# Replacements in an antibody Fv modelled against an Sm domain-containing protein

The target was an Sm domain-containing protein from unclassified Candidatus Bathyarchaeota.

Target sequence: MLRLAAVAGRRFFEELGQLINKTVQVEDSEGKVLEGVLLGYDANSMSICLGDVKGEKGTKVHRVFVYGSTIARISASERPFNLEGLAERLERVFPNMVRLYADAGIIVVMDKIRVNESGIVEGSGPAADRVRDIYERFISETA

Starting binder, with VH and VL each numbered sequentially: VH: QVQLVQSGAEVKKPGASVKVSCKAFGYNFTKDYIHWVRQAPGQGLEWVGWIDSKDGETNYAQKFQGRVTMTRDTSISTAYMELSRLRSDDTAVYYCARRTRYNVLLKIWGQGTMVTVSS VL: DIQMTQSPSSVSASVGDRVTIACRASESINGFLNWYQQRPGKAPQLLIYAAEILKSGVPSRFSGSGSGTDFTLTINSLQPEDFATYYCQQDSSSSYTFGGGTKLEIK

The predicted pose of the binder on its target:
């Protein structure tokens, strides 16, 4: 590897490297799209390794290696947390006690229990325990 | 793009009624509340009420009880505010604004409709 | 309906000044208070929500504080574009109410 070539490609491979262990979509030259976790890449050939790729009939393919010559596009999937869906679930248990601050990424329950995409961030006691149970069920159903 | 577009300016005589429309674009109208807020020339903001676009439930400020009627037509994503027995002090710009069912914030506002009441 | 009292009704200040606007609710609204900025001829724009959270894109020279019944909006290092009218508004109740407004005039 030449130092000049590494410098010339530095930003490209920095961005690609930041996608390691994240879900990406890979479109091939025929327009077919694969989705999986980016595990690695070969900078010389631009071939990549994907993990946990969705196969036919809902099966998971453990590893898929995609030859760089066949890749047209790699896209990073950003899947916003469905905070409105969680608020809807919480409303069923806590009628008229749920506030959604979507831009801040926060739900407030009973004016005191705060929930974000990572779970309960403020609040304790039996009501907070019920909120936690709802959150955990919501996460497992939408994972 | 999410936006609210209101009907044009109105000039009315005292004792008449006015009906202002607010058409929603770029989102699911039936998931929202439409609020109405007015502002007389040189004066502050005054909340009039809201309508639940889904089922038509309304909530009016006490000052407007008995004179305001809010309705909606979900087939054309439009909310309406009708104010009856108009007086000269009803001269104002009338704004519609939206919030979602759980999000209480009024982030998207219409352009406003000037209603002038003069004899 | 919950009554919101805003003070002062107007303030005259210079660029670079620090300005504080007060808002008082007739009963506890916890932290469920919003601040709006309105420029002449325009619809109001949300500035701060939940007493202290800046809406995305709002400059950091704006800040809000308070809970219960007493709230403040502070503008640090006033800029020419801050010349506007400011309103507090509570959403603790399903019947919203606004403060009377504070007109900020630049000397």
């Amino acid at each position: 590897m030449l130092r000049l070539a590494a410098v010339a490609g530095r930003r490209f491979f920095e961005e690609l490297g930041q996608l390691i262990n994240k879900t990406v979509q890979v479109e091939d030259s025929e327009g077919k799209v694969l989705e999986g976790v980016l595990l690695g890449y070969d900078a010389n050939s631009m071939s990549i390794c994907l993990g946990d790729v969705k196969g036919e009939k809902g099966t998971k393919v453990h590893r898929v290696f995609v030859y760089g010559s066949t890749i047209a596009r790699i896209s990073a999937s950003e899947r916003p947390f469905n905070l409105e869906g969680l608020a809807e679930r919480l409303e069923r248990v806590f009628p008229n006690m749920v506030r959604l601050y979507a831009d801040a990424g926060i739900i407030v329950v009973m004016d005191k229990i705060r929930v974000n995409e990572s779970g309960i961030v403020e609040g304790s006691g039996p009501a907070a325990d019920r909120v936690r149970d709802i959150y955990e069920r919501f996460i497992s159903e939408t994972a | 793009q999410v936006q609210l577009v209101q009907s044009g300016a109105e000039v009315k005589k005292p004792g008449a009624s006015v009906k202002v429309s607010c058409k929603a674009f770029g989102y699911n109208f039936t998931k929202d509340y439409i609020h109405w807020v007015r502002q007389a020339p040189g004066q502050g903001l005054e909340w009039v009420g809201w309508i639940d676009s889904k089922d038509g439930e309304t909530n009016y400020a006490q000052k407007f009880q008995g004179r305001v009627t809010m309705t909606r037509d979900t087939s054309i994503s439009t909310a309406y505010m009708e104010l009856s027995r108009l007086r000269s002090d009803d001269t104002a710009v009338y704004y519609c604004a939206r919030r979602t069912r759980y999000n209480v914030l009024l982030k998207i506002w219409g352009q406003g409709t000037m209603v002038t009441v003069s004899s | 309906d919950i009554q919101m009292t805003q003070s002062p009704s107007s303030v005259s200040a210079s660029v670079g000044d620090r300005v504080t606007i007060a808002c008082r609710a007739s009963e506890s609204i916890n932290g469920f208070l919003n601040w709006y900025q309105q420029r002449p001829g325009k619809a109001p724009q949300l500035l701060i929500y939940a007493a202290e959270i800046l809406k995305s894109g709002v400059p950091s020279r704006f800040s809000g504080s308070g809970s219960g019944t007493d709230f403040t909006l502070t503008i640090n290092s006033l800029q020419p574009e801050d010349f506007a009218t400011y309103y507090c508004q509570q959403d603790s109740s399903s019947s919203y109410t606004f403060g009377g407004g504070t007109k900020l005039e630049i000397k």

All structures were computed, and each effect came from comparing predicted interfaces rather than from measurement.

(1) The first design carried VH Y102L. The tyrosine in CDR-H3 lay against target A87, E88, E91 and L100, with a backbone hydrogen bond to L100. Interaction was predicted to be favoured, and this design became the baseline. Leucine kept that bond and the helical contacts at A87, E88 and E91, but packed against V98 instead of L100. A compact aliphatic group may have fitted better between the target's helix and strand.

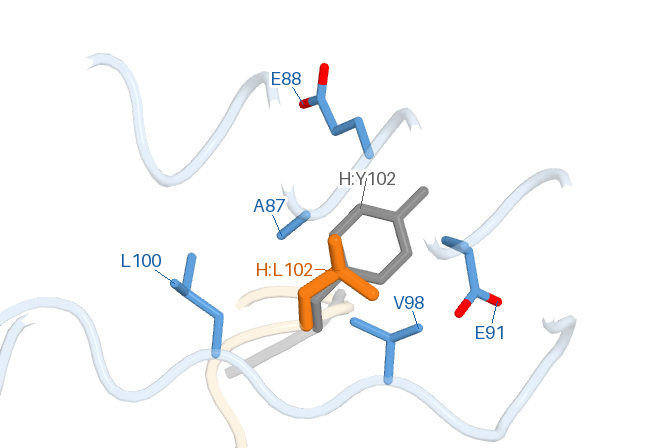
VH Y102L, with the old side chain gray, the new one orange, and target A87, E88, E91, V98 and L100 blue. These views use one predicted model apiece and draw its polar contacts as dashes; only those that persist from model to model count as bonds in the text.

(2) This design combined VH L102N, at that helix contact, with VL I53H, whose CDR-L2 isoleucine rested on target A104. The binder was predicted to engage far less tightly than the baseline, and both replacements were dropped. No reliable pose emerged. Both exchanged a hydrophobic side chain for a more polar one, a plausible cost that could not be divided between them.

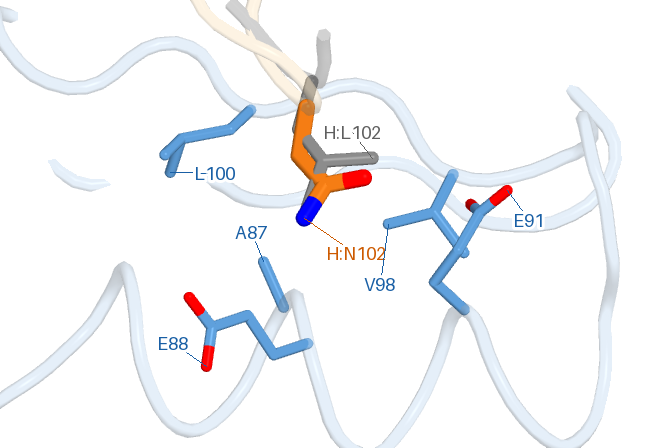
VH L102N with target A87, E88, E91, V98 and L100.

(3) VH L102R changed the same leucine, while VL F32Y altered a CDR-L1 ring touching target R99 and D111. Carrying both, the binder was expected to attach less firmly, so the baseline stood. Its placement was too uncertain to show whether arginine reached the target's glutamates or to explain the loss.

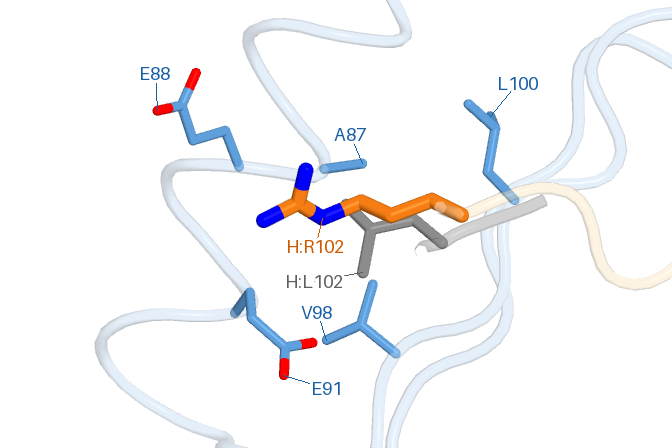
VH L102R with target A87, E88, E91, V98 and L100.

(4) VL D91Y replaced a CDR-L3 aspartate that held target R99 through a salt bridge and a backbone hydrogen bond. The computed effect was strongly unfavourable, and aspartate was retained. The complex could not be modelled with confidence, but lost charge pairing was a likely cause, perhaps compounded by the ring's bulk.

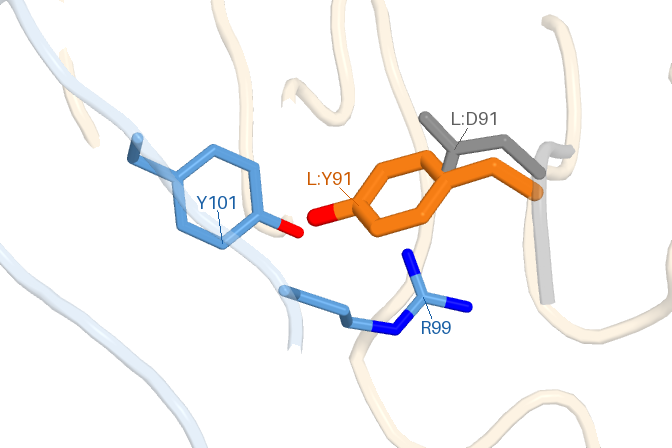
VL D91Y overlaid on the earlier pose, beside target R99 and Y101.

(5) VH N103W was paired with VL A50V. The CDR-H3 asparagine grazed target L100 and A102, and the CDR-L2 alanine sat against target Y101. Together the replacements pushed predicted binding downward and were discarded. Either larger side chain might have crowded the interface, although there was no dependable pose to confirm this.

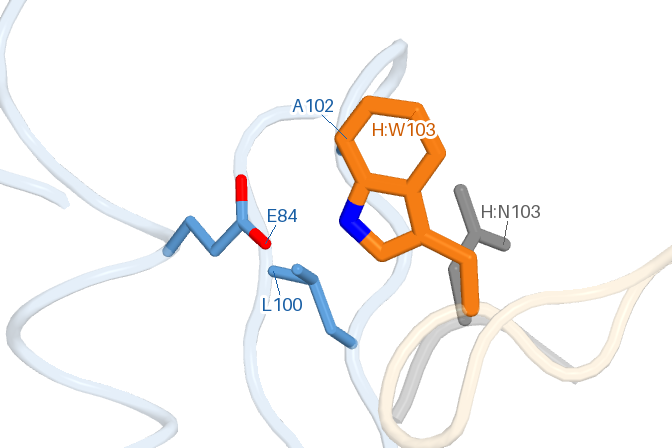
VH N103W overlaid on the earlier pose, beside target E84, L100 and A102.

(6) VH N103Q lengthened the same asparagine, and VL S92A changed a CDR-L3 serine whose backbone bonded to target R99. This binder was a stronger predicted hit and became the baseline. Glutamine packed against target L100 and alanine preserved the backbone bond, while VL Y49 lost its hydrogen bond to target A104. Glutamine's extra reach may have helped, but neither replacement was tested alone.

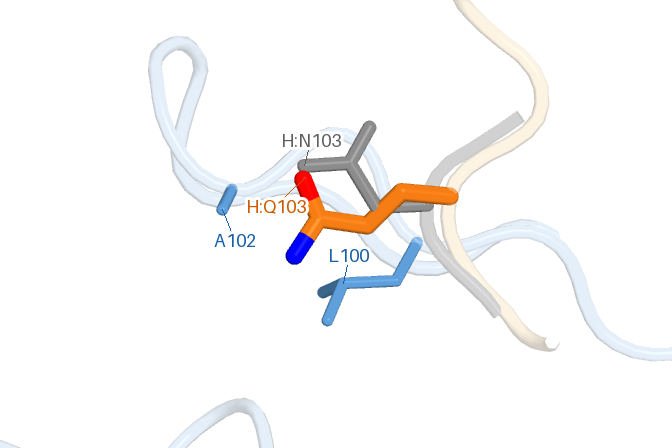
VH N103Q with target L100 and A102.

(7) This design combined VL F32K and VL I53L. The phenylalanine contacted target R99, V108 and D111, whereas the isoleucine only brushed A104. Predicted interaction was essentially unaffected, and neither was kept. Lysine formed a salt bridge with D111 but lost V108 and lay against the similarly charged R99, effects that may have cancelled. Leucine remained at the fringe of A104.

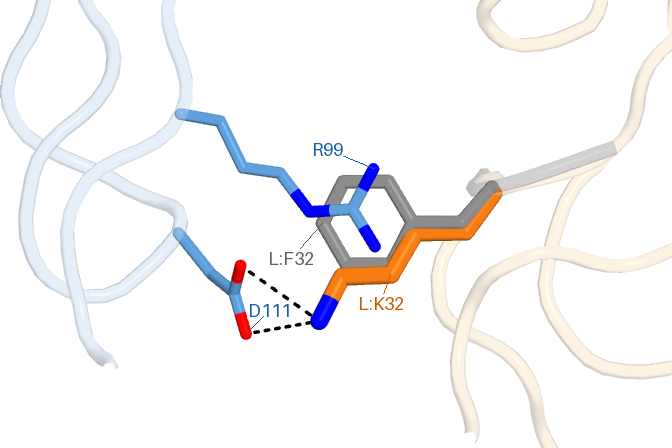
VL F32K with target R99 and D111.

(8) VL F32W enlarged the ring lying against target R99, V108 and D111. The binder was modelled as engaging less tightly than the baseline, which was retained. Tryptophan kept those partners, reached target Y101 and hydrogen-bonded to D111, while VH L102 gained contact with target L100. These added contacts did not explain the decline.

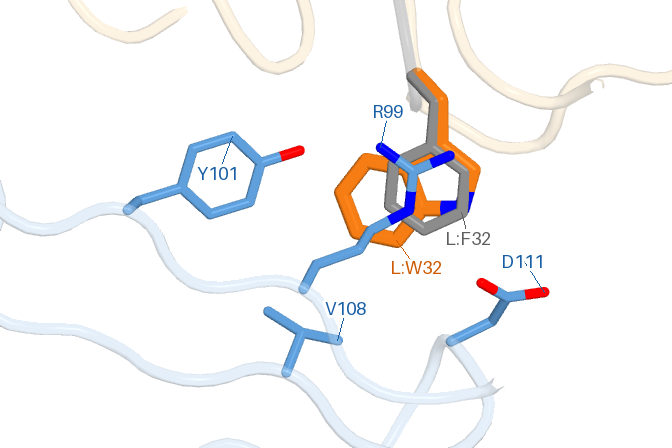
VL F32W with target R99, Y101, V108 and D111.

(9) VH V104L extended a CDR-H3 valine that touched target R99 and Y101. With leucine, the binder was expected to attach less firmly, so valine stayed. Leucine met R99 but not Y101, although VL Y49 regained its bond to the target A104 backbone. The shorter, β-branched valine probably fitted this strand surface better.

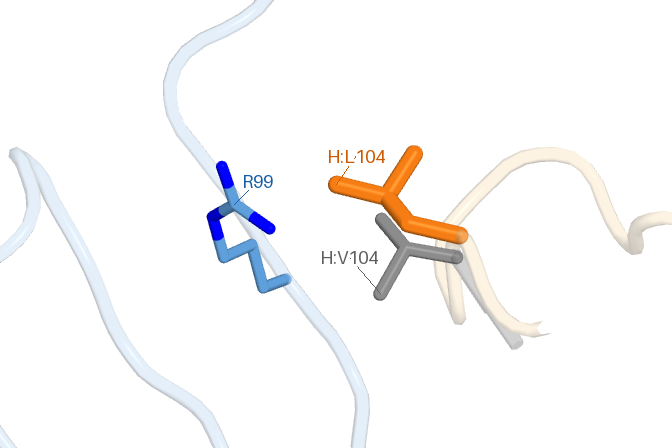
VH V104L with target R99.

(10) VL N30S shortened a CDR-L1 residue in marginal contact with target D111. It had no appreciable computed effect and was not adopted. Serine was equally peripheral, suggesting that little depended on which small polar group sat here.

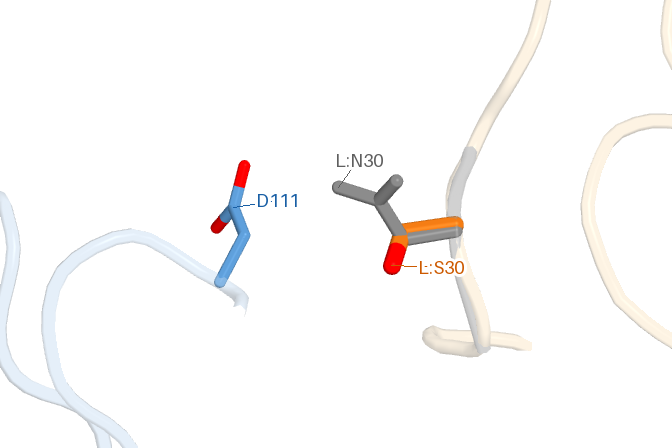
VL N30S with target D111.

(11) VL G31F was combined with VL I53L. The CDR-L1 glycine had no consistent target partner, and the isoleucine skimmed target A104. The pair left predicted binding about where it was, and the baseline stood. Phenylalanine reached target V108, while leucine still made only glancing contact. The added hydrophobic packing apparently offered little in this combination.

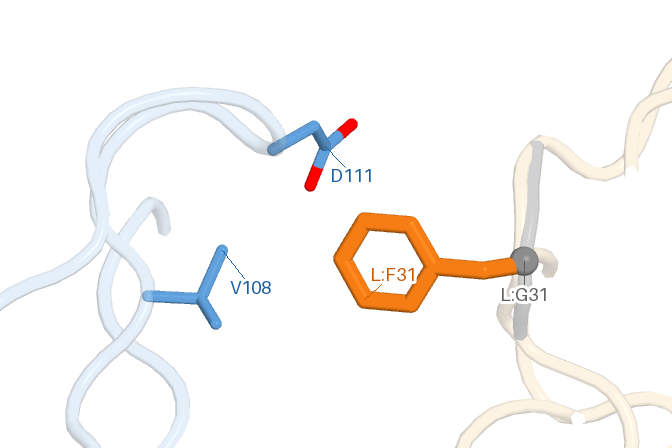
VL G31F with target V108 and D111.

(12) VL G31F was next combined with VH K54N in CDR-H2, neither original residue having a stable target contact. The binder was a stronger predicted hit, and both replacements entered the baseline. Phenylalanine now lay against target V108 and R114, and VH R101 gained packing and a salt bridge with target E91. VH N54 still had no lasting partner, so any contribution from it was presumably indirect, and the gain could not be assigned to either replacement alone.

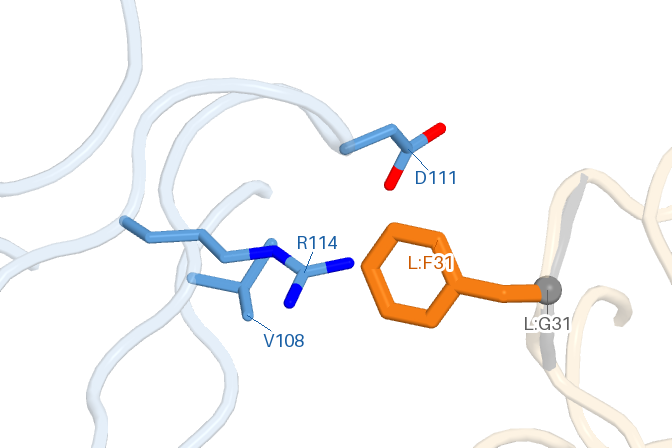
VL G31F with target V108, D111 and R114.

(13) VH L102N and VH Q103R changed adjacent residues, the leucine touching target A87, E88, E91 and V98 and the glutamine touching L100. Interaction was predicted to be heavily disfavoured, and the pair was rejected. Asparagine kept the backbone bond to L100 but packed only against E91, and VH R101 lost its hold on E91. The new arginine retained L100 and formed a salt bridge with target E84, while VH V104 and VL F32 gained packing. These additions apparently could not offset the contacts lost around VH position 102.

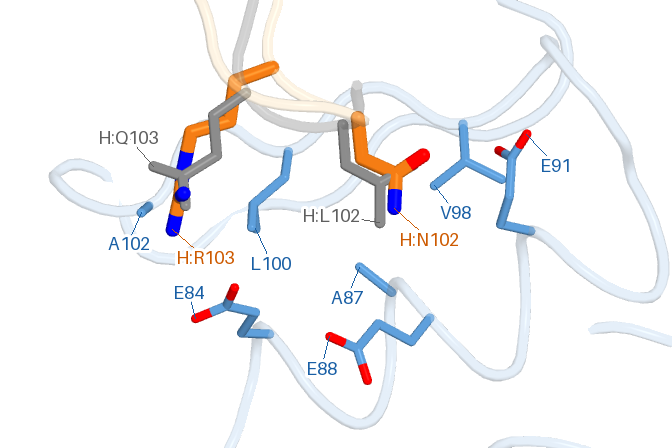
VH L102N and Q103R with target E84, A87, E88, E91, V98, L100 and A102.

(14) VH L102Y restored tyrosine at the helix contact, and VL Y49V replaced a framework ring that lay against target Y101 and A104 and bonded to the A104 backbone. The binder was predicted to engage far less tightly than the baseline, and neither was kept. No trustworthy pose was obtained. Reversing design 1 probably contributed, and valine could supply neither the aromatic surface nor the hydroxyl of VL Y49.

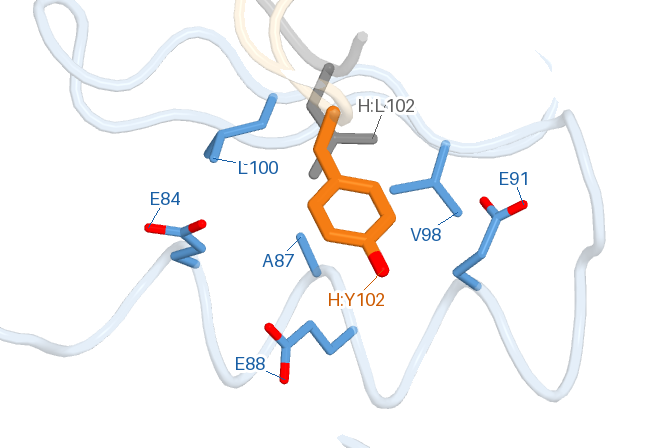
VH L102Y with target E84, A87, E88, E91, V98 and L100.

(15) VL F32K was introduced alone, replacing the ring against target R99 and D111. Carrying it, the binder was expected to attach more firmly, and it became the baseline. Lysine again paired with D111 while lying against the positive R99. Neighbouring VL F31 left target R114 and spread onto R99, Y101 and D111, and VL N30 lost a bond to the D111 backbone. VL F31, absent from design 7, may have taken over the aromatic packing and made the salt bridge a net gain.

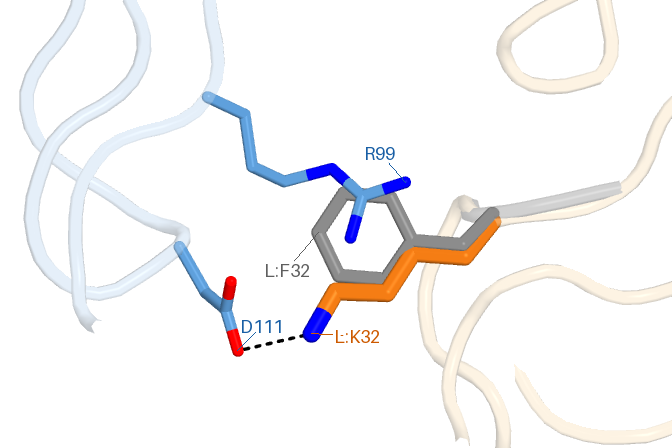
VL F32K with target R99 and D111.

(16) VL I53L alone changed the isoleucine resting on target A104. The computed effect was negligible, and isoleucine was retained. Leucine made only slight contact with A104, suggesting that close packing here mattered little.

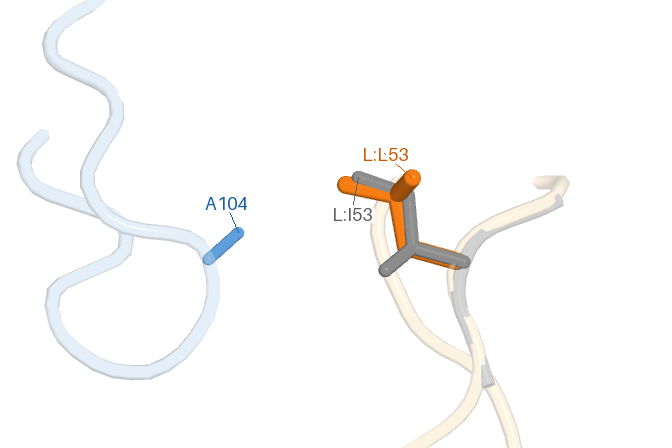
VL I53L with target A104.

(17) VH R101K and VH L102H replaced the arginine paired with target E91 and the leucine against A87, E88, E91 and V98. Together they moved predicted binding in neither direction appreciably, and the baseline stood. Lysine touched E91 without a salt bridge, and VL I53 lost its packing on target A104. Histidine lost V98 but kept the helix contacts and the backbone bond to target L100, which may have been sufficient.

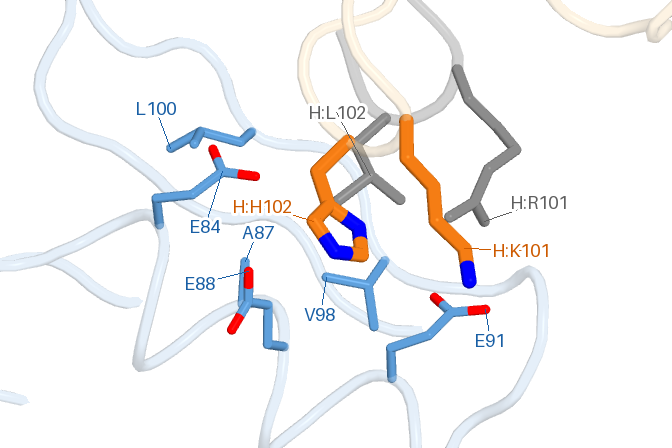
VH R101K and L102H with target E84, A87, E88, E91, V98 and L100.

Design 15 was the best overall, carrying VH K54N, Y102L and N103Q with VL G31F, F32K and S92A. Its predicted binding was far better than that of the starting binder, and its interface was modelled with moderate confidence.

Final sequence: VH: QVQLVQSGAEVKKPGASVKVSCKAFGYNFTKDYIHWVRQAPGQGLEWVGWIDSNDGETNYAQKFQGRVTMTRDTSISTAYMELSRLRSDDTAVYYCARRTRLQVLLKIWGQGTMVTVSS VL: DIQMTQSPSSVSASVGDRVTIACRASESINFKLNWYQQRPGKAPQLLIYAAEILKSGVPSRFSGSGSGTDFTLTINSLQPEDFATYYCQQDASSSYTFGGGTKLEIK

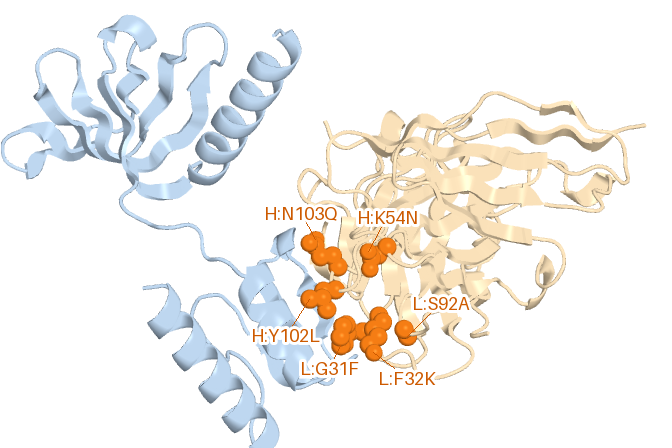
The final complex, with the target pale blue, the binder pale orange and side chains differing from the start as orange spheres.

The predictions favoured a binder that covered the target helix at A87, E88 and E91 from VH position 102 while bonding to the target L100 backbone. Leucine surpassed tyrosine there, histidine was tolerated alongside VH R101K, and asparagine and arginine appeared only in poorer paired designs. Along the target strand from R99 to Y101, the preferred design placed glutamine at VH 103, compact valine at VH 104, leucine at VH 105, tyrosine at VL 49 and alanine at VL 50.

The predictions also favoured complementary charges, most clearly VL D91 against target R99, and VL K32 against target D111 when aromatic VL F31 lay beside it. The salt bridge from VH R101 to target E91 appeared dispensable, and that from VH K107 to target D103 went untested. They argued against exchanging VL D91 for tyrosine and against extra bulk at VH 104 or VL 32, even where a larger side chain made more contacts.